The binder covers a largely polar surface of a DUF835 domain-containing protein from Candidatus Methanomassiliicoccus intestinalis, where the end of a helix meets several loops. It is a nanobody, and it reaches this surface with CDR2, CDR3 and part of its framework.

Target sequence: MIITCDRQVYLFEEEKAYNTNHLIRNELKNGRRILYISKMPIGVLKEQFDKDNNLIDLRSLSPRPESNCISPMNVDALMHTIQKFIEDGSDGIIVINGIEIMEKWMSFSKIKSTIEYVKKLALENGYSVIITQNPLVINSHRLLMLEDIADEVISKKSKD

Starting nanobody: QVQLVETGGGLVQTGGSLRLSCKASGRTSDVFSLGWFRQAPGKERDFVAKIHLIKGSTTYADSVKGRFTISRDNASNMVYLLMNNLKPEDTAVYYCAAWVYEPGGRGRLTYKIYWGQGTQVTVSS

Numbering runs sequentially along each chain and follows no antibody scheme. All structures and binding effects here are computed predictions, not laboratory measurements.

At the start, binder framework residues F37 and F47 rest on target N30 and G31. CDR2 meets target G89, S90 and D91, while CDR3 touches target D6, Q8, E27, N30, R32 and E152. Each mutant makes one or more swaps in the working design, the best binder so far, and is compared with it.

## Mutant 1: L109V

Binder L109, in CDR3, only grazes target C5, D6 and Q8. Shortening it to valine brings a predicted gain, and the swap enters the working design. V109 brushes target T4 and C5, and binder Y111 now packs against target N30. The benefit may come from how the loop settles, since valine itself touches so little.

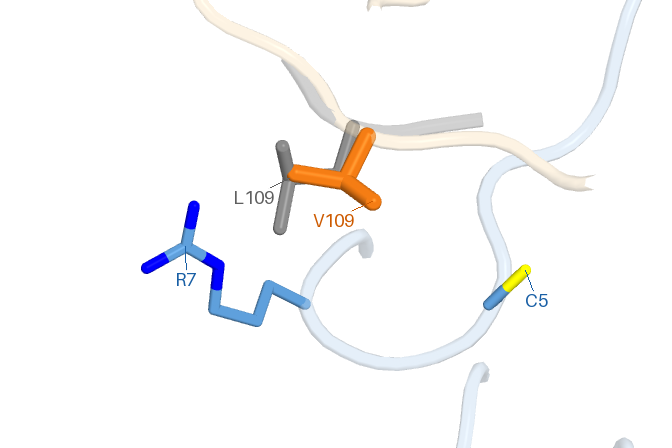
L109V beside target C5 and R7, with the old side chain gray, the new one orange and target residues blue. In every panel, a dashed line is a polar contact in that particular model; the text goes by what most predictions agree on, which may be fewer bonds.

## Mutant 2: S57E

In CDR2, binder S57 lies against target G89 and hydrogen-bonds to S90. Glutamate here causes a large predicted loss and is dropped. The mutant cannot be placed reliably on the target. A long, charged side chain probably does not fit where serine approaches the target loop so closely.

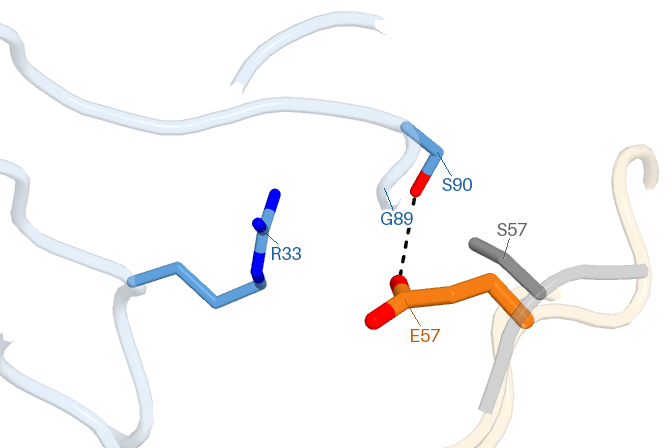
S57E near target R33, G89 and S90.

## Mutant 3: K50D, Y101M, Y111W

Binder K50, in CDR2, forms a salt bridge with target D91 and a hydrogen bond to the G31 backbone. In CDR3, Y101 touches target C5, while Y111 packs against target C5, E27 and N30 and hydrogen-bonds to the last two. The three swaps give a predicted loss, and none is kept.

The nanobody binds in a different pose: D50 pairs with target R25 and H22, M101 meets target M1 and I2, and W111 lies among target I3, F12, N19, L23 and I154. An acid facing target D91 could disfavor the original pose, but the swaps cannot be judged separately.

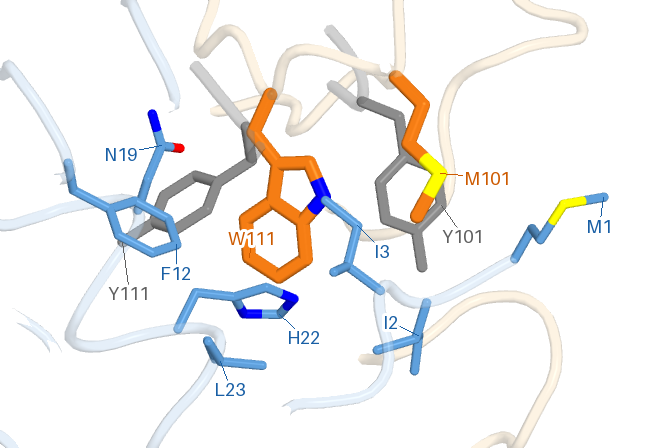
Y111W and Y101M near target M1, I2, I3, F12 and L23, with the old binder laid onto the new pose.

## Mutant 4: Y101R, R108G, I113V

All three swaps fall in CDR3. Binder Y101 touches target C5, R108 hydrogen-bonds to target Q8 and pairs with E152, and I113 rests on target N30. A large predicted loss follows, so the working design stands. No dependable pose emerges. Lost contacts and a more flexible, glycine-containing loop may both contribute.

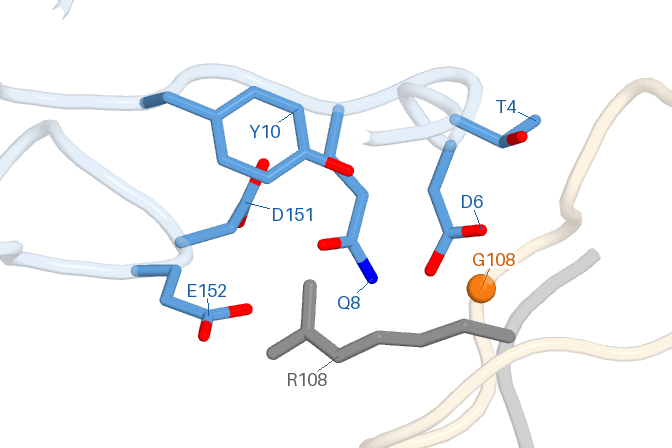
R108G near target D6, Q8, Y10 and E152.

## Mutant 5: S57L, Y101E, R106H

Binder S57 contacts target G89 and S90, Y101 contacts target C5, and R106 in CDR3 just reaches target E152. This set is discarded after a large predicted loss.

L57 still lies against target G89 and S90, but without the hydrogen bond. E101 forms a salt bridge with target R7, H106 finds no lasting partner, and binder Y111 loses its hold on target N30. The new charge pair apparently cannot make up for the missing contacts.

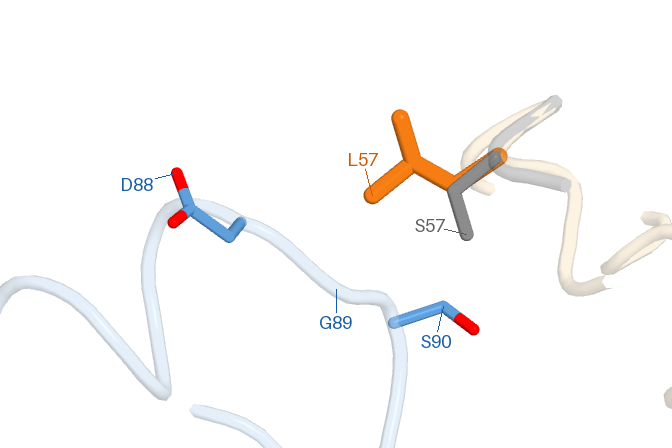
S57L beside target D88, G89 and S90.

## Mutant 6: T110P

Binder T110, in CDR3, makes glancing contact with target I3, T4 and C5. Proline produces a large predicted loss and is not adopted. The mutant has no reliable placement, which such light contacts do not explain. Proline restricts the backbone, and that may be costly in this particular version of the loop.

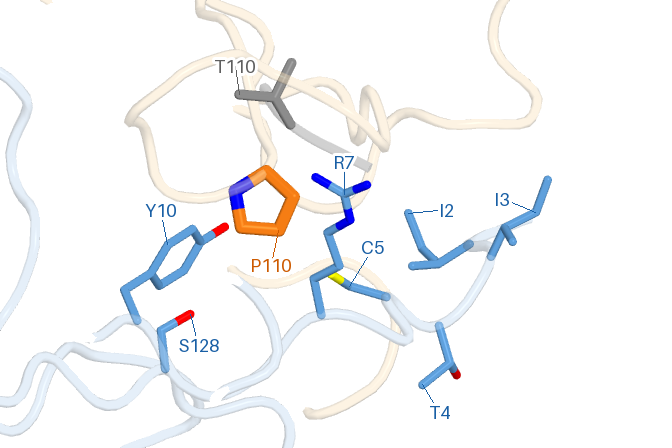
T110P near target I3, T4, C5, R7 and Y10.

## Mutant 7: T59Q, Y101I, V109L

Binder T59, in CDR2, leans on target R33, Y101 touches target C5, and V109 skims target T4 and C5. The result is a large predicted loss, and the swaps are set aside. There is no trustworthy pose to inspect. The starting design accommodates L109, so suspicion falls more on the other two swaps, though neither is isolated.

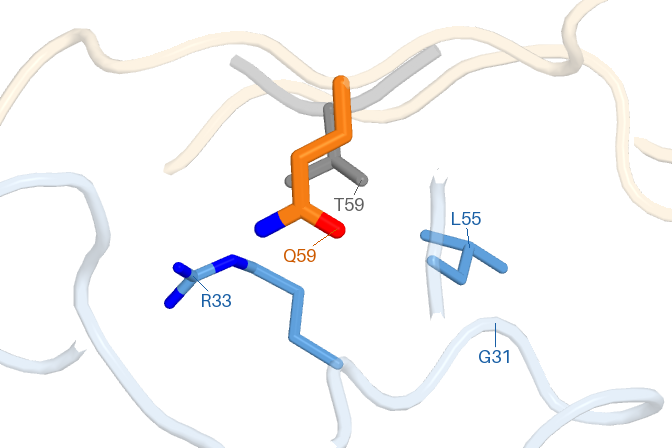
T59Q near target G31, R33 and L55.

## Mutant 8: K50D, K55A, Y111N

Binder K50 bonds to target D91 and G31, its CDR2 neighbor K55 lies on target S90, and Y111 engages target C5, E27 and N30. Replacing all three leads to a large predicted loss, leaving the working design as it is. No convincing complex forms. Repulsion from target D91 and removal of the tyrosine ring are both plausible causes.

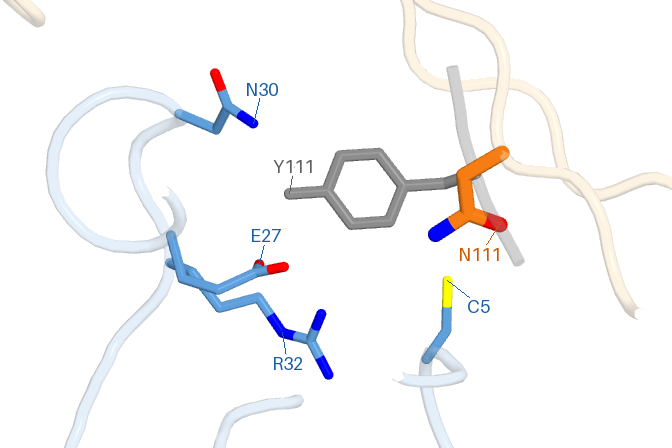
Y111N near target C5, E27, N30 and R32, with the mutant laid onto the earlier design's pose.

## Mutant 9: Y101F

This swap removes only the hydroxyl from binder Y101, which packs against target C5. The predicted loss is large, and tyrosine stays. F101 lies against target R7 instead, while binder Y111 loses both its hydrogen bond and its packing with target N30. The hydroxyl may help position CDR3 as a whole.

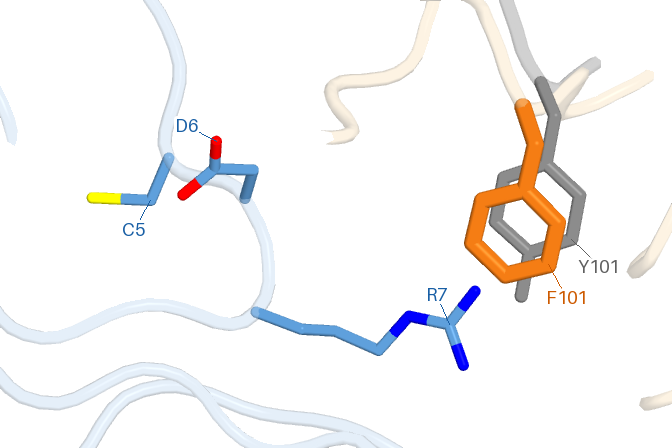
Y101F beside target C5, D6 and R7.

## Mutant 10: W99Y

Binder W99, near the start of CDR3, hydrogen-bonds to the backbone of target N30. Tyrosine yields a predicted gain and joins V109 in the working design. Y99 keeps that bond, while binder T59 and Y111 stop packing against target R33 and N30, respectively. The smaller ring may fit more easily, but the contacts do not account for the gain.

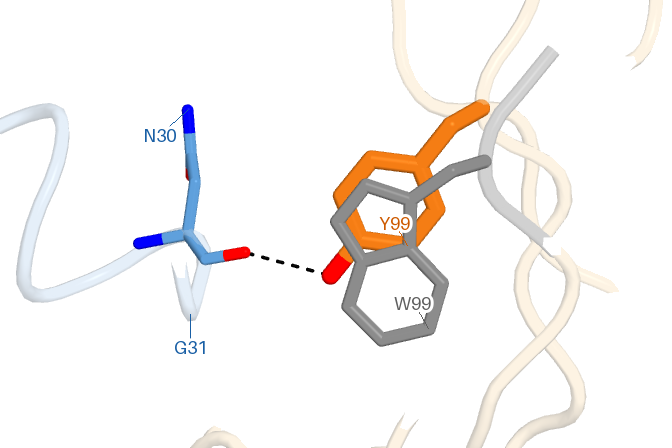
W99Y beside target N30 and G31.

## Mutant 11: T110P

With Y99 in place, binder T110 hydrogen-bonds to the backbone of target I3. Swapping it for proline leaves predicted binding about level, so threonine is retained.

The pose shifts, bringing binder P110 and F32 against target C5. Binder R108 loses its salt bridge to target E152, which instead meets binder R106 and the G107 backbone. These changes seem to cancel. The contrast with mutant 6 suggests that this proline's effect depends on the rest of the loop.

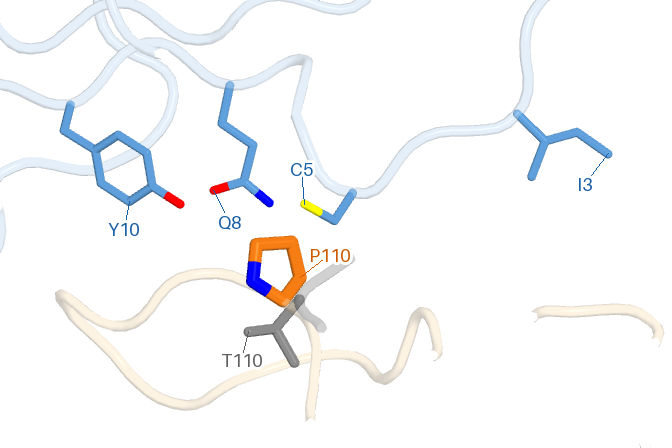
T110P near target I3, C5, Q8 and Y10.

## Mutant 12: R106P

Binder R106 has no persistent contact with the target in the working design. Proline brings neither a clear predicted gain nor a loss, and is not taken up. P106 also lacks a steady partner, and the only added contact is between framework D62 and target N53. The arginine appears dispensable here.

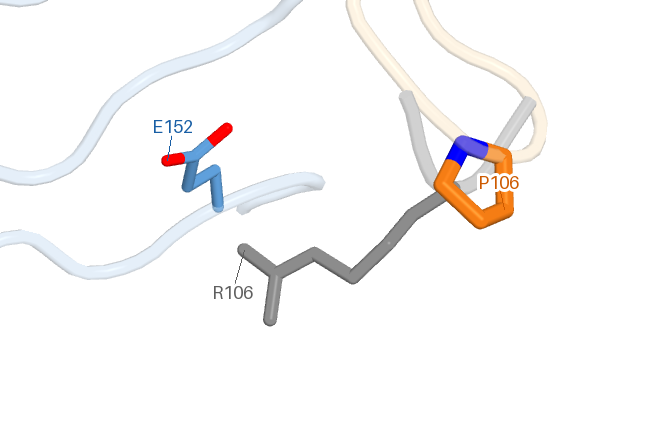
R106P with target E152.

## Mutant 13: Y111D

Binder Y111 hydrogen-bonds to target E27 and N30 and packs against E27 and R32. Aspartate incurs a large predicted loss and is rejected.

D111 forms salt bridges with target R7 and R32, but binder Y101 moves from target D6 to R7, and binder S57 loses its bond to the backbone of target S90. Charge pairing seems a poor substitute for a ring that both packs and carries a hydroxyl to the helix.

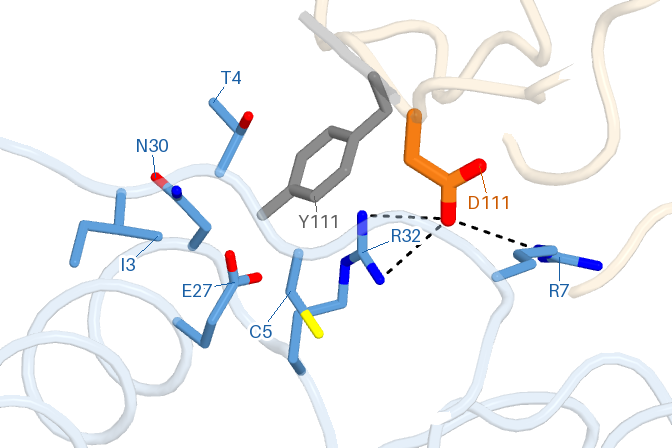
Y111D near target R7, E27, N30 and R32.

## Mutant 14: I113L

Binder I113 rests against target N30. With its isomer leucine, predicted binding is essentially unchanged, and the working design keeps isoleucine. L113 makes the same contact, which suggests that the exact branching matters little.

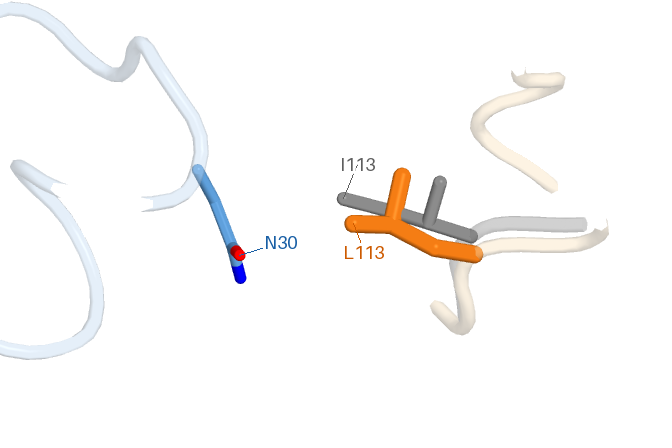
I113L beside target N30.

## Mutant 15: Y111T

Threonine replaces binder Y111, the partner of target E27, N30 and R32. The swap ends in a large predicted loss and goes no further. T111 uses its backbone to hydrogen-bond with target T4, and the tyrosine's contacts vanish. Threonine has a hydroxyl too, but is probably too short to deliver it to the helix.

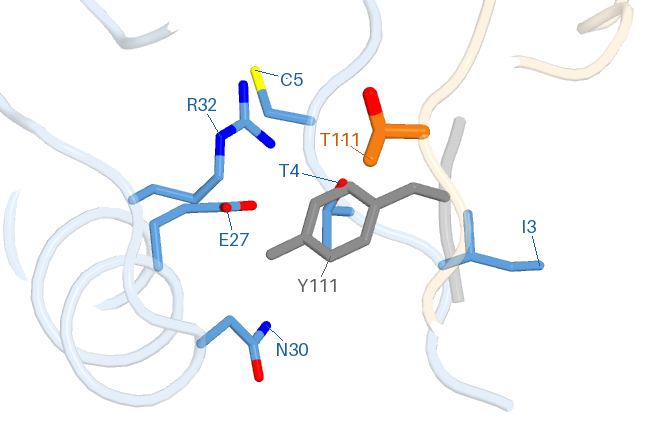
Y111T near target T4, E27, N30 and R32.

## Mutant 16: R106P, V109L, T110P

Binder R106 has no steady partner, V109 packs against target C5, and T110 bonds to the backbone of target I3. Together the swaps give a predicted gain, and all three pass into the working design.

L109 now nestles among target Y10, E27, I93 and S128. P106 grazes target I154, and P110 grazes target R7 and Y10. Binder Y101 gives up its hydrogen bond to target D6, and R108 its salt bridge to target E152. The prolines may shape the loop so that leucine can bury itself against the target's strands. Neither helps alone, so the credit belongs to the combination.

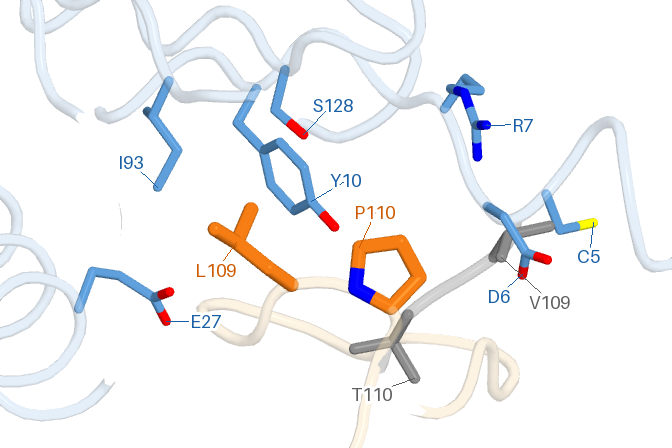
V109L and T110P near target R7, Y10, E27, I93 and S128, with the old binder laid onto the new pose.

## Mutant 17: S57Y, Y111W, I113Q

Binder S57 contacts target G89 and S90, Y111 engages target E27, N30 and R32, and I113 touches target N30. This mutant shows a large predicted loss and is not kept.

Y57 packs against target G89 and S90 without serine's hydrogen bond. W111 holds target E27 and R32 and reaches I93 and S128, but no longer bonds to N30, which gains a bond from binder Q113. The added bulk may compensate poorly for the two lost hydrogen bonds, although no single swap can be blamed.

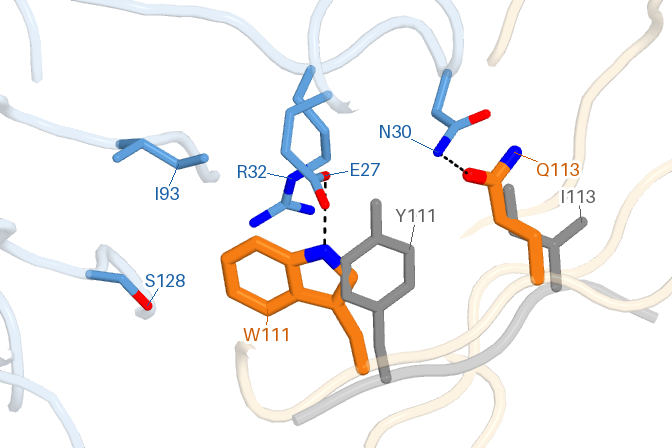
Y111W and I113Q near target E27, N30, R32, I93 and S128.

## What this target wants

The best design is mutant 16, a large predicted gain over the start. It carries W99Y, R106P and T110P, with position 109 back at its original leucine.

Final nanobody: QVQLVETGGGLVQTGGSLRLSCKASGRTSDVFSLGWFRQAPGKERDFVAKIHLIKGSTTYADSVKGRFTISRDNASNMVYLLMNNLKPEDTAVYYCAAYVYEPGGPGRLPYKIYWGQGTQVTVSS

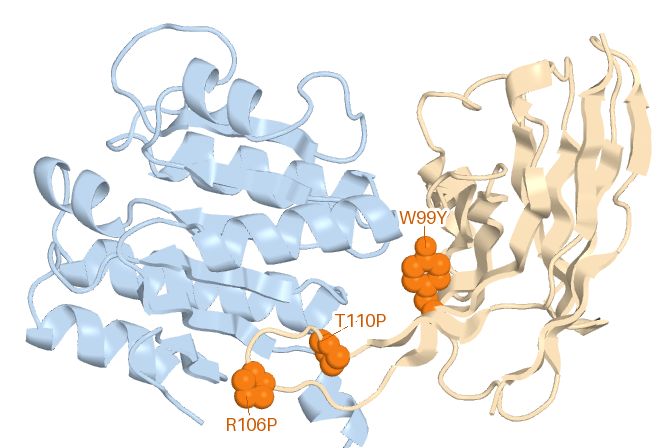
The final complex, with the target pale blue, the binder pale orange and side chains that differ from the start as orange spheres.

The predictions favor a binder that surrounds the helix end at target N30. Binder position 111 calls for tyrosine, which bonds to target E27 and N30 and packs against R32. At 99, tyrosine is preferred to tryptophan. Binder F37, F47 and either isoleucine or leucine at 113 complete the packing around target N30.

In CDR2, the favored designs keep a small hydrogen-bonding serine at 57 against target G89 and S90, and a positive lysine at 50 opposite target D91. In CDR3, they keep tyrosine at 101 and, together with prolines at 106 and 110, place a hydrophobic leucine at 109 against target Y10 and I93.

The predictions argue against short side chains at 111, removal of the hydroxyl at 101 and glutamate at 57. Bulky residues at 57, tryptophan at 111 and an acid at 50 also look unfavorable, though they appear only alongside other swaps. Positions 106, 109 and 110 are best judged together, since a swap's predicted effect there can change with the surrounding loop.